# Fitting a nanobody to an OsmC-like protein

How does a binder grip a surface that offers so many short side chains? The site on this OsmC-like protein from Bacillales is largely helical. Alanines and a glycine leave backbone atoms within reach, while larger hydrophobic and charged groups lie nearby. A nanobody must cover the nonpolar patches without stranding polar groups that would otherwise bond to water.

Target sequence: MAHLKTVWNGSTKGNGTITGDKMDTPIAIPTVSGGSGDGANPTDLLAASAASCYAMTLIALTAARNLPVIGLVMTTEAVNSKDKGLKIIHYPEVSLPESATEEEIKFVERAFNTADMGCHIGNLLKRADAEIKIEGKISLE

Starting nanobody: QVQLQESGGGLVQPGGSLRLSCAASGTVDIFNAMGWYRQAPGKERELVASIINGRIMDYAESVEGRFTISRDNVKNTLYLQMNSLKPEDTAMYYCRDILSDSWGQGTQVTVSS

Modelled complex:
Amino acid sequence: MAHLKTVWNGSTKGNGTITGDKMDTPIAIPTVSGGSGDGANPTDLLAASAASCYAMTLIALTAARNLPVIGLVMTTEAVNSKDKGLKIIHYPEVSLPESATEEEIKFVERAFNTADMGCHIGNLLKRADAEIKIEGKISLE
Amino acid sequence: QVQLQESGGGLVQPGGSLRLSCAASGTVDIFNAMGWYRQAPGKERELVASIINGRIMDYAESVEGRFTISRDNVKNTLYLQMNSLKPEDTAMYYCRDILSDSWGQGTQVTVSS
């Protein structure tokens, strides 16, 4: 259960916070909309929700097969425009050891798309006409 | 800590069927991952099937088309329907909650004529 408190100080150029037991995030109206820009805007928060859901789903897929994942680093880009709606691109990079088998590498290559299909938050956004793309990469270390 | 209890194993002839069950403690979260694993004597434990978020089923190639993983969220129970059983399916079968890395004690499946 999520329990969040939103506090806002000042007018449109003011700042706020969203706090909970596991969250403490500054928020602000973006500068392009006339605000201070000194915090996350709604698109930032929506993208963060999508990114965390995707990353956790991808990790669960690899864990189910006991793959030797060294780490996951991911960037996410999100644009929300009136004409084209919300577009999100995830750039997950999965690190495997140099000893990883061809079968393990191929599984991770497929897992990038499988995680998108299984990501609950991403699927919720797609039902609202968001576009989500995955640009996955594997690094051997 | 998730507690897991498997049942439904036994002795069956080749071509037969069994249904394994795994009762899990607690309530089902929207982010969930469970799986069935097996270990034959002298072999490493291997994934048989997994189900993630109730939407992603992943099967070992050796069982695809013969086994079906499913989950009852109300009962918090994981199932494995095993059809067209073969002697090479003989193993101890384990239920796993993947996110907590919790394992049951296992249930024996023996396929012999």

Residues are numbered sequentially along each chain, not by an antibody convention. All structures and binding effects here, however believable, are computed rather than measured. Each variant is made from the best design so far and compared with it.

## R96K and I98Q

Problem: In the binder's CDR3, R96K keeps a positive charge and I98Q introduces an amide. How does this variant fare?

Solution: It scores far below the starting design. Arg96 hydrogen-bonds to the backbone of target Ala63, whereas lysine finds no stable contact. Ile98 covers target Ala63 and Ala64, but glutamine covers only Ala64. A polar group may suit these methyl groups poorly, though either change could be responsible.

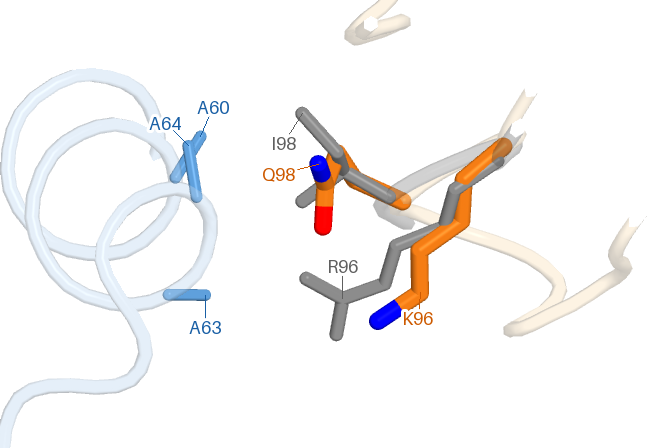
R96K and I98Q near target Ala60, Ala63 and Ala64, with old side chains gray, new ones orange and target residues blue. Only one of the repeated predictions is pictured each time, with dashes for its possible hydrogen bonds; the text counts only contacts that most of the models share.

## I52L and L99H

Problem: What follows from I52L in CDR2 together with L99H in CDR3?

Solution: Predicted affinity decreases. Leu52 rests against target Ala60 and Leu61 just as isoleucine does, and His99, like the leucine it replaces, only grazes Ala60. These contacts do not explain the loss.

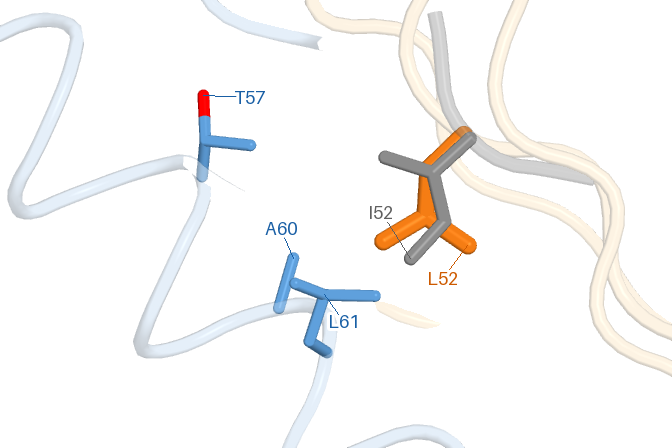
I52L beside target Thr57, Ala60 and Leu61.

## I52V and D58V

Problem: I52V and D58V shorten one CDR2 side chain and neutralize another. What should we expect?

Solution: The pair is expected to hurt badly. Val52 keeps target Leu61 but loses Ala60. Val58 gives up aspartate's salt bridge to target Arg65 and merely brushes Leu61 and Phe107. The backbone hydrogen bond from binder Tyr59 to Arg65 also disappears. Weaker packing and the lost polar links may both contribute.

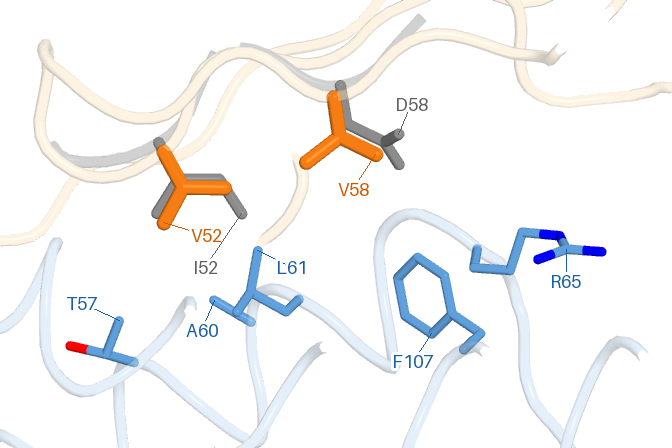
I52V and D58V with target Ala60, Leu61, Arg65 and Phe107.

## R55V

Problem: R55V exchanges a long, charged CDR2 side chain for a small hydrophobic one. Does it matter?

Solution: Predicted affinity is essentially unchanged. Arg55 sits near target Arg127, a like charge, while valine lies against target Gly118. Removing that potential repulsion is apparently not enough, and the starting design stays.

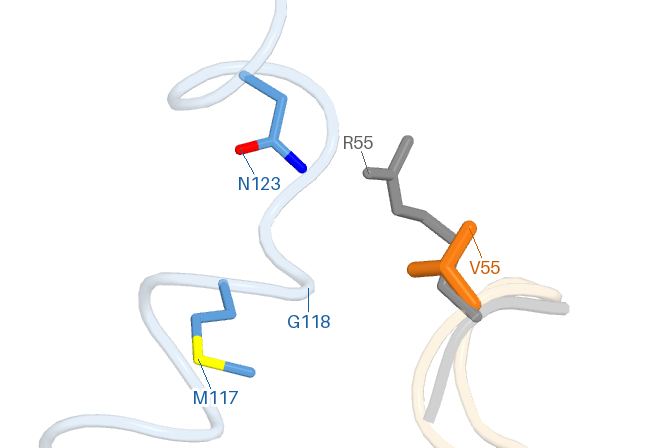
R55V near target Met117, Gly118 and Asn123.

## R55L and I56H

Problem: What happens when the CDR2 neighbors change together, as R55L and I56H?

Solution: The predicted effect is negative. Leu55 removes the charge near target Arg127 and settles against Gly118 and His120. However, Ile56 covers target Thr114 and Gly118, and histidine retains only Thr114. The flat, polar ring may cost more than leucine offers, but this variant cannot separate them.

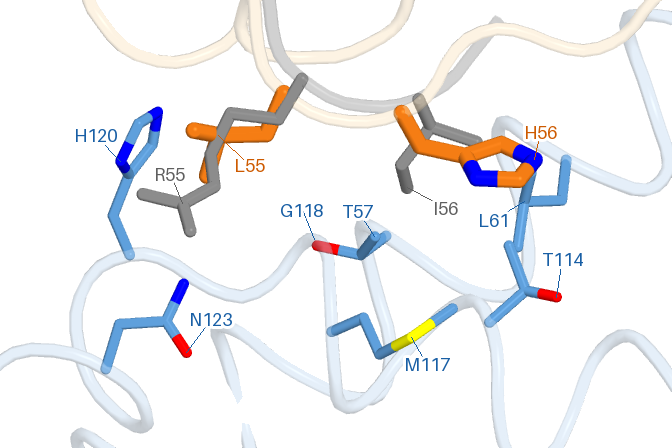
R55L and I56H near target Thr114, Gly118 and His120.

## R55I

Problem: How does isoleucine, introduced alone as R55I, compare with arginine?

Solution: It scores above the starting design. Like valine, Ile55 removes the positive charge near target Arg127 and meets Gly118, but it also reaches His120. That extra reach plausibly makes the difference. R55I is carried forward.

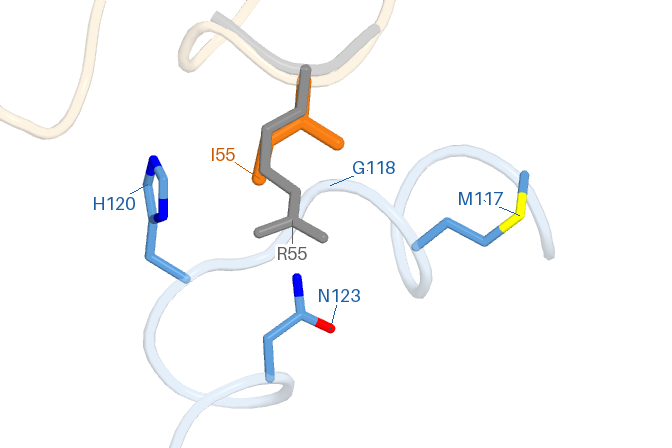
R55I beside target Met117, Gly118 and His120.

## I98V

Problem: I98V trims one carbon from a CDR3 side chain. Which way does the prediction move?

Solution: Predicted affinity increases. Valine still covers target Ala63 and Ala64, and elsewhere binder Asp58 now lies against target Phe107. Perhaps the shorter side chain lets the nanobody settle a little differently. I98V joins R55I in the best design so far.

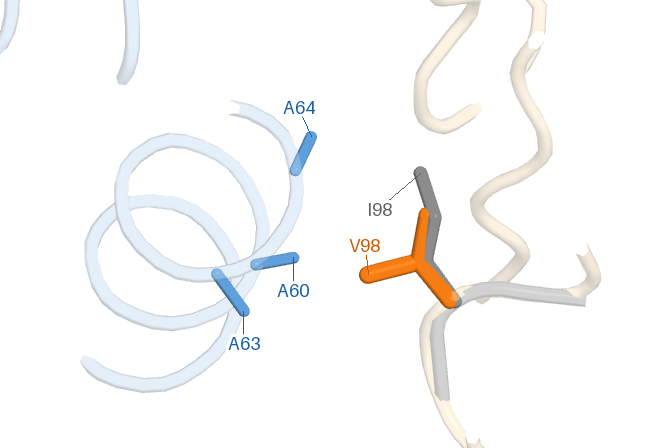
I98V facing target Ala60, Ala63 and Ala64.

## R96P

Problem: What does R96P do near the base of CDR3?

Solution: Predicted affinity is much lower. Arginine's hydrogen bond to the backbone of target Ala63 is lost, and proline makes no lasting contact. Proline also restricts the binder's backbone and lacks an amide hydrogen, so it may disturb the loop.

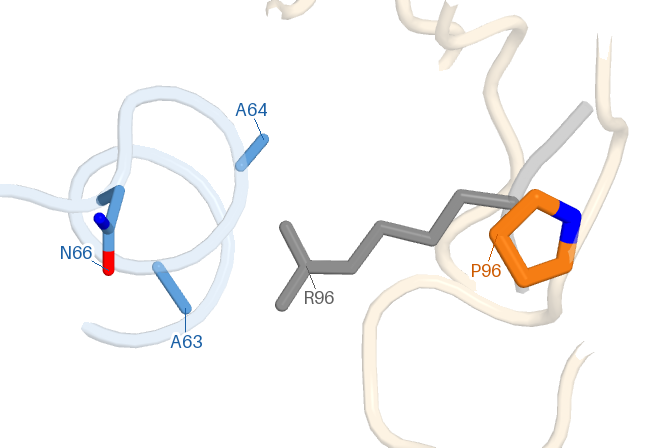
R96P near target Ala63, Ala64 and Asn66.

## R96T

Problem: R96T puts a small hydroxyl-bearing residue at the same position. What is the result?

Solution: This change is expected to hurt. Threonine loses the bond to target Ala63 and forms no steady replacement. Its branching next to the backbone might suit this position poorly, although the contacts cannot establish that.

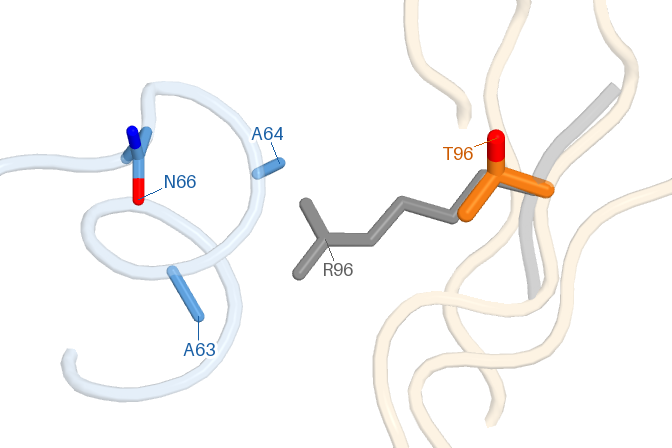
R96T with target Ala63, Ala64 and Asn66.

## I52P

Problem: How does CDR2 respond to I52P?

Solution: The variant scores far below the best design so far. Proline still touches target Ala60 and Leu61, but binder Ile55 loses its contact with target Gly118. The effect reaches beyond the changed residue, which suggests that proline reshapes the loop.

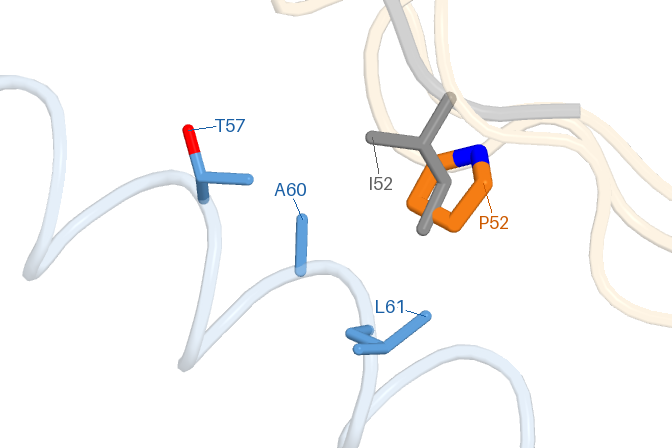
I52P beside target Thr57, Ala60 and Leu61.

## D58Q and L99E

Problem: D58Q removes a negative charge from CDR2, and L99E adds one to CDR3. What is the net effect?

Solution: The predicted effect is strongly negative. Gln58 keeps target Phe107 but cannot form the salt bridge to Arg65. Glu99 loses leucine's faint contact with target Ala60. Binder Ile52 also leaves Leu61, and binder Tyr59 loses its bond to Arg65. The new charge does not appear to stand in for the old, though the blame cannot be divided.

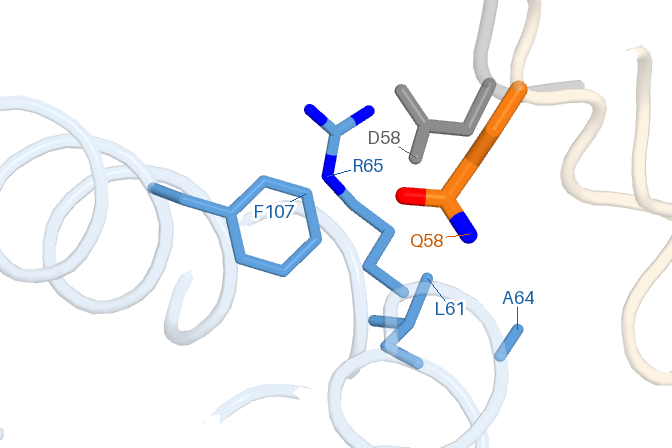
D58Q near target Leu61, Arg65 and Phe107.

## D58K

Problem: What if D58K alone reverses this CDR2 charge?

Solution: Predicted affinity decreases sharply. Lysine lies against target Thr114, giving up both Phe107 and the salt bridge to Arg65. Binder Tyr59 loses its backbone bond to Arg65, as in every variant replacing Asp58. The carboxylate probably holds that arginine where the binder's backbone can engage it, whereas lysine would repel it.

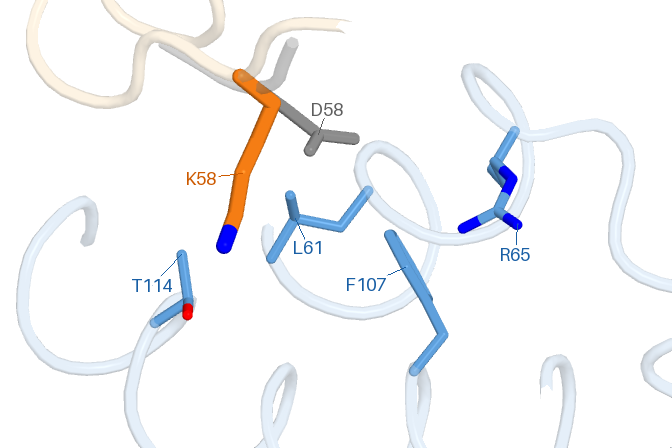
D58K with target Arg65, Phe107 and Thr114.

## F31I and M57Q

Problem: F31I removes an aromatic ring from CDR1, and M57Q makes a CDR2 residue more polar. How does the pair fare?

Solution: Predicted affinity is higher. Phe31 rests on target Met56 and Ala60, while Ile31 rests on Cys53 and Met56. Binder Ile30 gains target Ile121, and binder Leu99 now sits firmly against Ala60. Neither Met57 nor Gln57 of the binder contacts the target steadily. Improved hydrophobic fit is a reasonable reading, but neither change is tested alone. Both are kept.

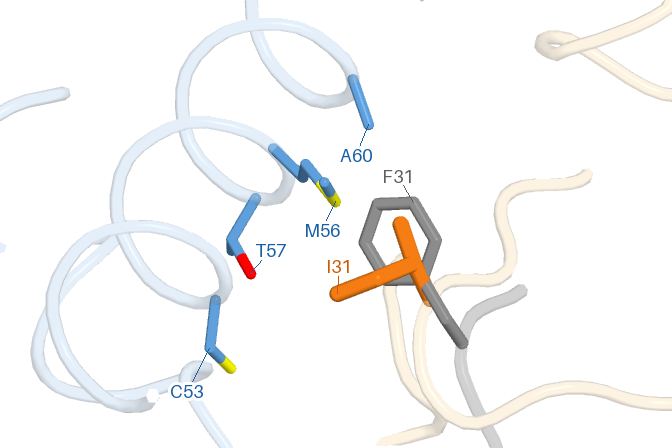
F31I among target Cys53, Met56, Thr57 and Ala60.

## I56D

Problem: What comes of I56D, which places a carboxylate in CDR2?

Solution: It is expected to hurt severely. Aspartate loses isoleucine's hold on target Thr114 and Gly118, probably because a charge is costly to bury there. The wider interface shifts too. Binder Ile30 leaves target His120 and Ile121, and binder Ile31 trades Cys53 for Thr57. New contacts from binder Asn53 to Gly118 and binder Ile55 to Met117 do not compensate.

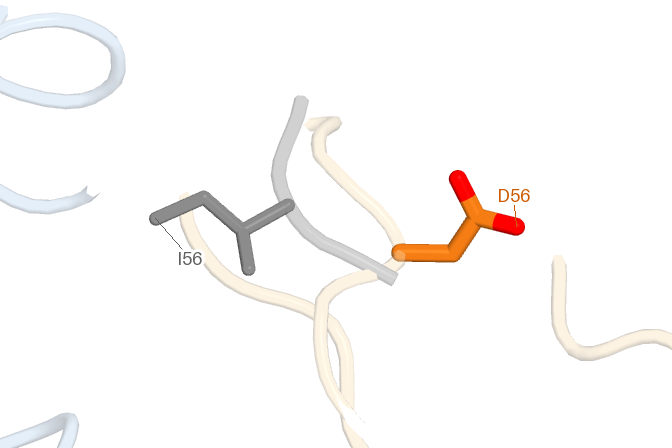
I56D with the old binder laid onto the new pose, where no target residue is close enough to be drawn.

## I52L

Problem: How does I52L behave without an accompanying change?

Solution: Predicted affinity is lower. Leucine still meets target Ala60 and Leu61, but binder Asp58 loses target Phe107. Leucine and isoleucine are isomers, so the position of the branch seems to matter, perhaps by affecting how CDR2 sits.

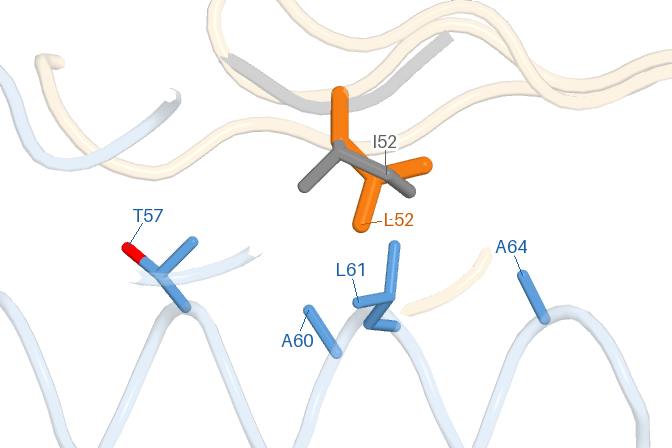
I52L near target Thr57, Ala60, Leu61 and Ala64.

## R96A

Problem: R96A reduces this CDR3 side chain to a methyl group. What follows?

Solution: The variant scores about level with the best design so far, which is retained. Arg96 now hydrogen-bonds to target Asn66 as well as the Ala63 backbone, and alanine does neither. Losing those bonds therefore cannot by itself explain the proline and threonine results. Their effects on the binder's backbone may matter more, although the surrounding design has also changed since then.

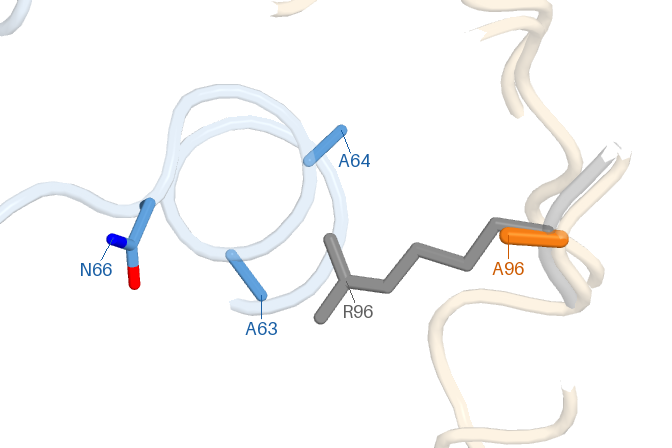
R96A near target Ala63, Ala64 and Asn66.

## I55R and V98I

Problem: I55R and V98I restore the starting residues at these CDR2 and CDR3 positions. How do they fare in their new setting?

Solution: The predicted effect is negative. Where Ile55 covers target Gly118 and His120, arginine only skims His120 and Asn123. Ile98 keeps target Ala63 and Ala64, and binder Ile56 gains Leu61, but binder Asp58 loses Phe107. This agrees with the separate gains from R55I and I98V.

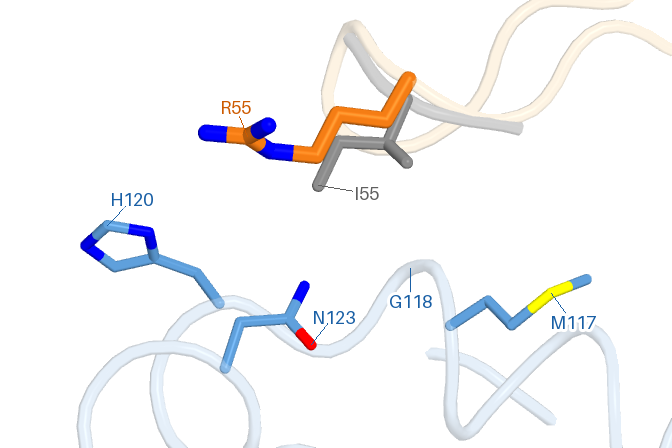
I55R beside target Gly118, His120 and Asn123.

## What this target wants from a binder

The best design overall carries F31I, R55I, M57Q and I98V. It scores far above the start, and its interface is predicted with confidence.

Final nanobody: QVQLQESGGGLVQPGGSLRLSCAASGTVDIINAMGWYRQAPGKERELVASIINGIIQDYAESVEGRFTISRDNVKNTLYLQMNSLKPEDTAMYYCRDVLSDSWGQGTQVTVSS

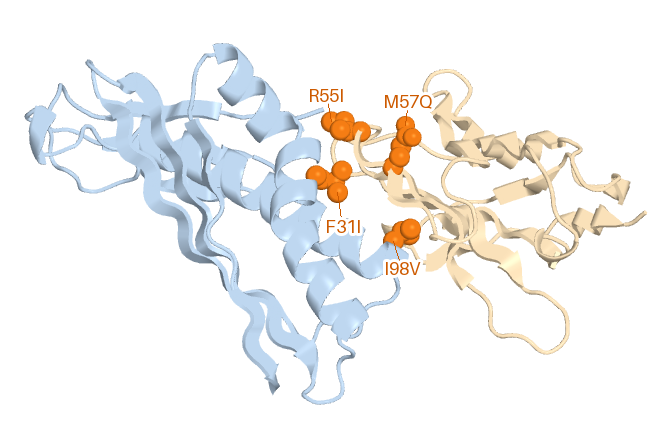
The whole final complex, with the target pale blue, the binder pale orange and side chains that differ from the start as orange spheres.

The predictions favor branched hydrophobic side chains of the appropriate length and shape. Binder Ile52 covers target Ala60 and Leu61, Ile55 covers Gly118 and His120, and Ile56 covers Thr114 and Gly118. In CDR3, valine is preferred to isoleucine at position 98, over target Ala63 and Ala64, with Leu99 against Ala60. In CDR1, Ile30 meets target His120 and Ile121, and Ile31 meets Cys53 and Met56, although its benefit is seen only alongside Gln57.

They also favor a negative charge at binder position 58, paired with target Arg65 and accompanied by the Tyr59 backbone bond. Binder Arg96 makes hydrogen bonds, yet alanine does about as well. Other modelled contacts go untested: binder Leu47 against Arg65, Tyr37 bonding to the Ala64 backbone, and Asn53 bonding to target Thr57, Gly118 and His120.

The predictions argue against proline at binder positions 52 and 96, leucine at 52, threonine at 96, aspartate at 56 and a positive charge at 58. Overall, they favor close aliphatic packing against the target's helices, with a carboxylate kept opposite Arg65.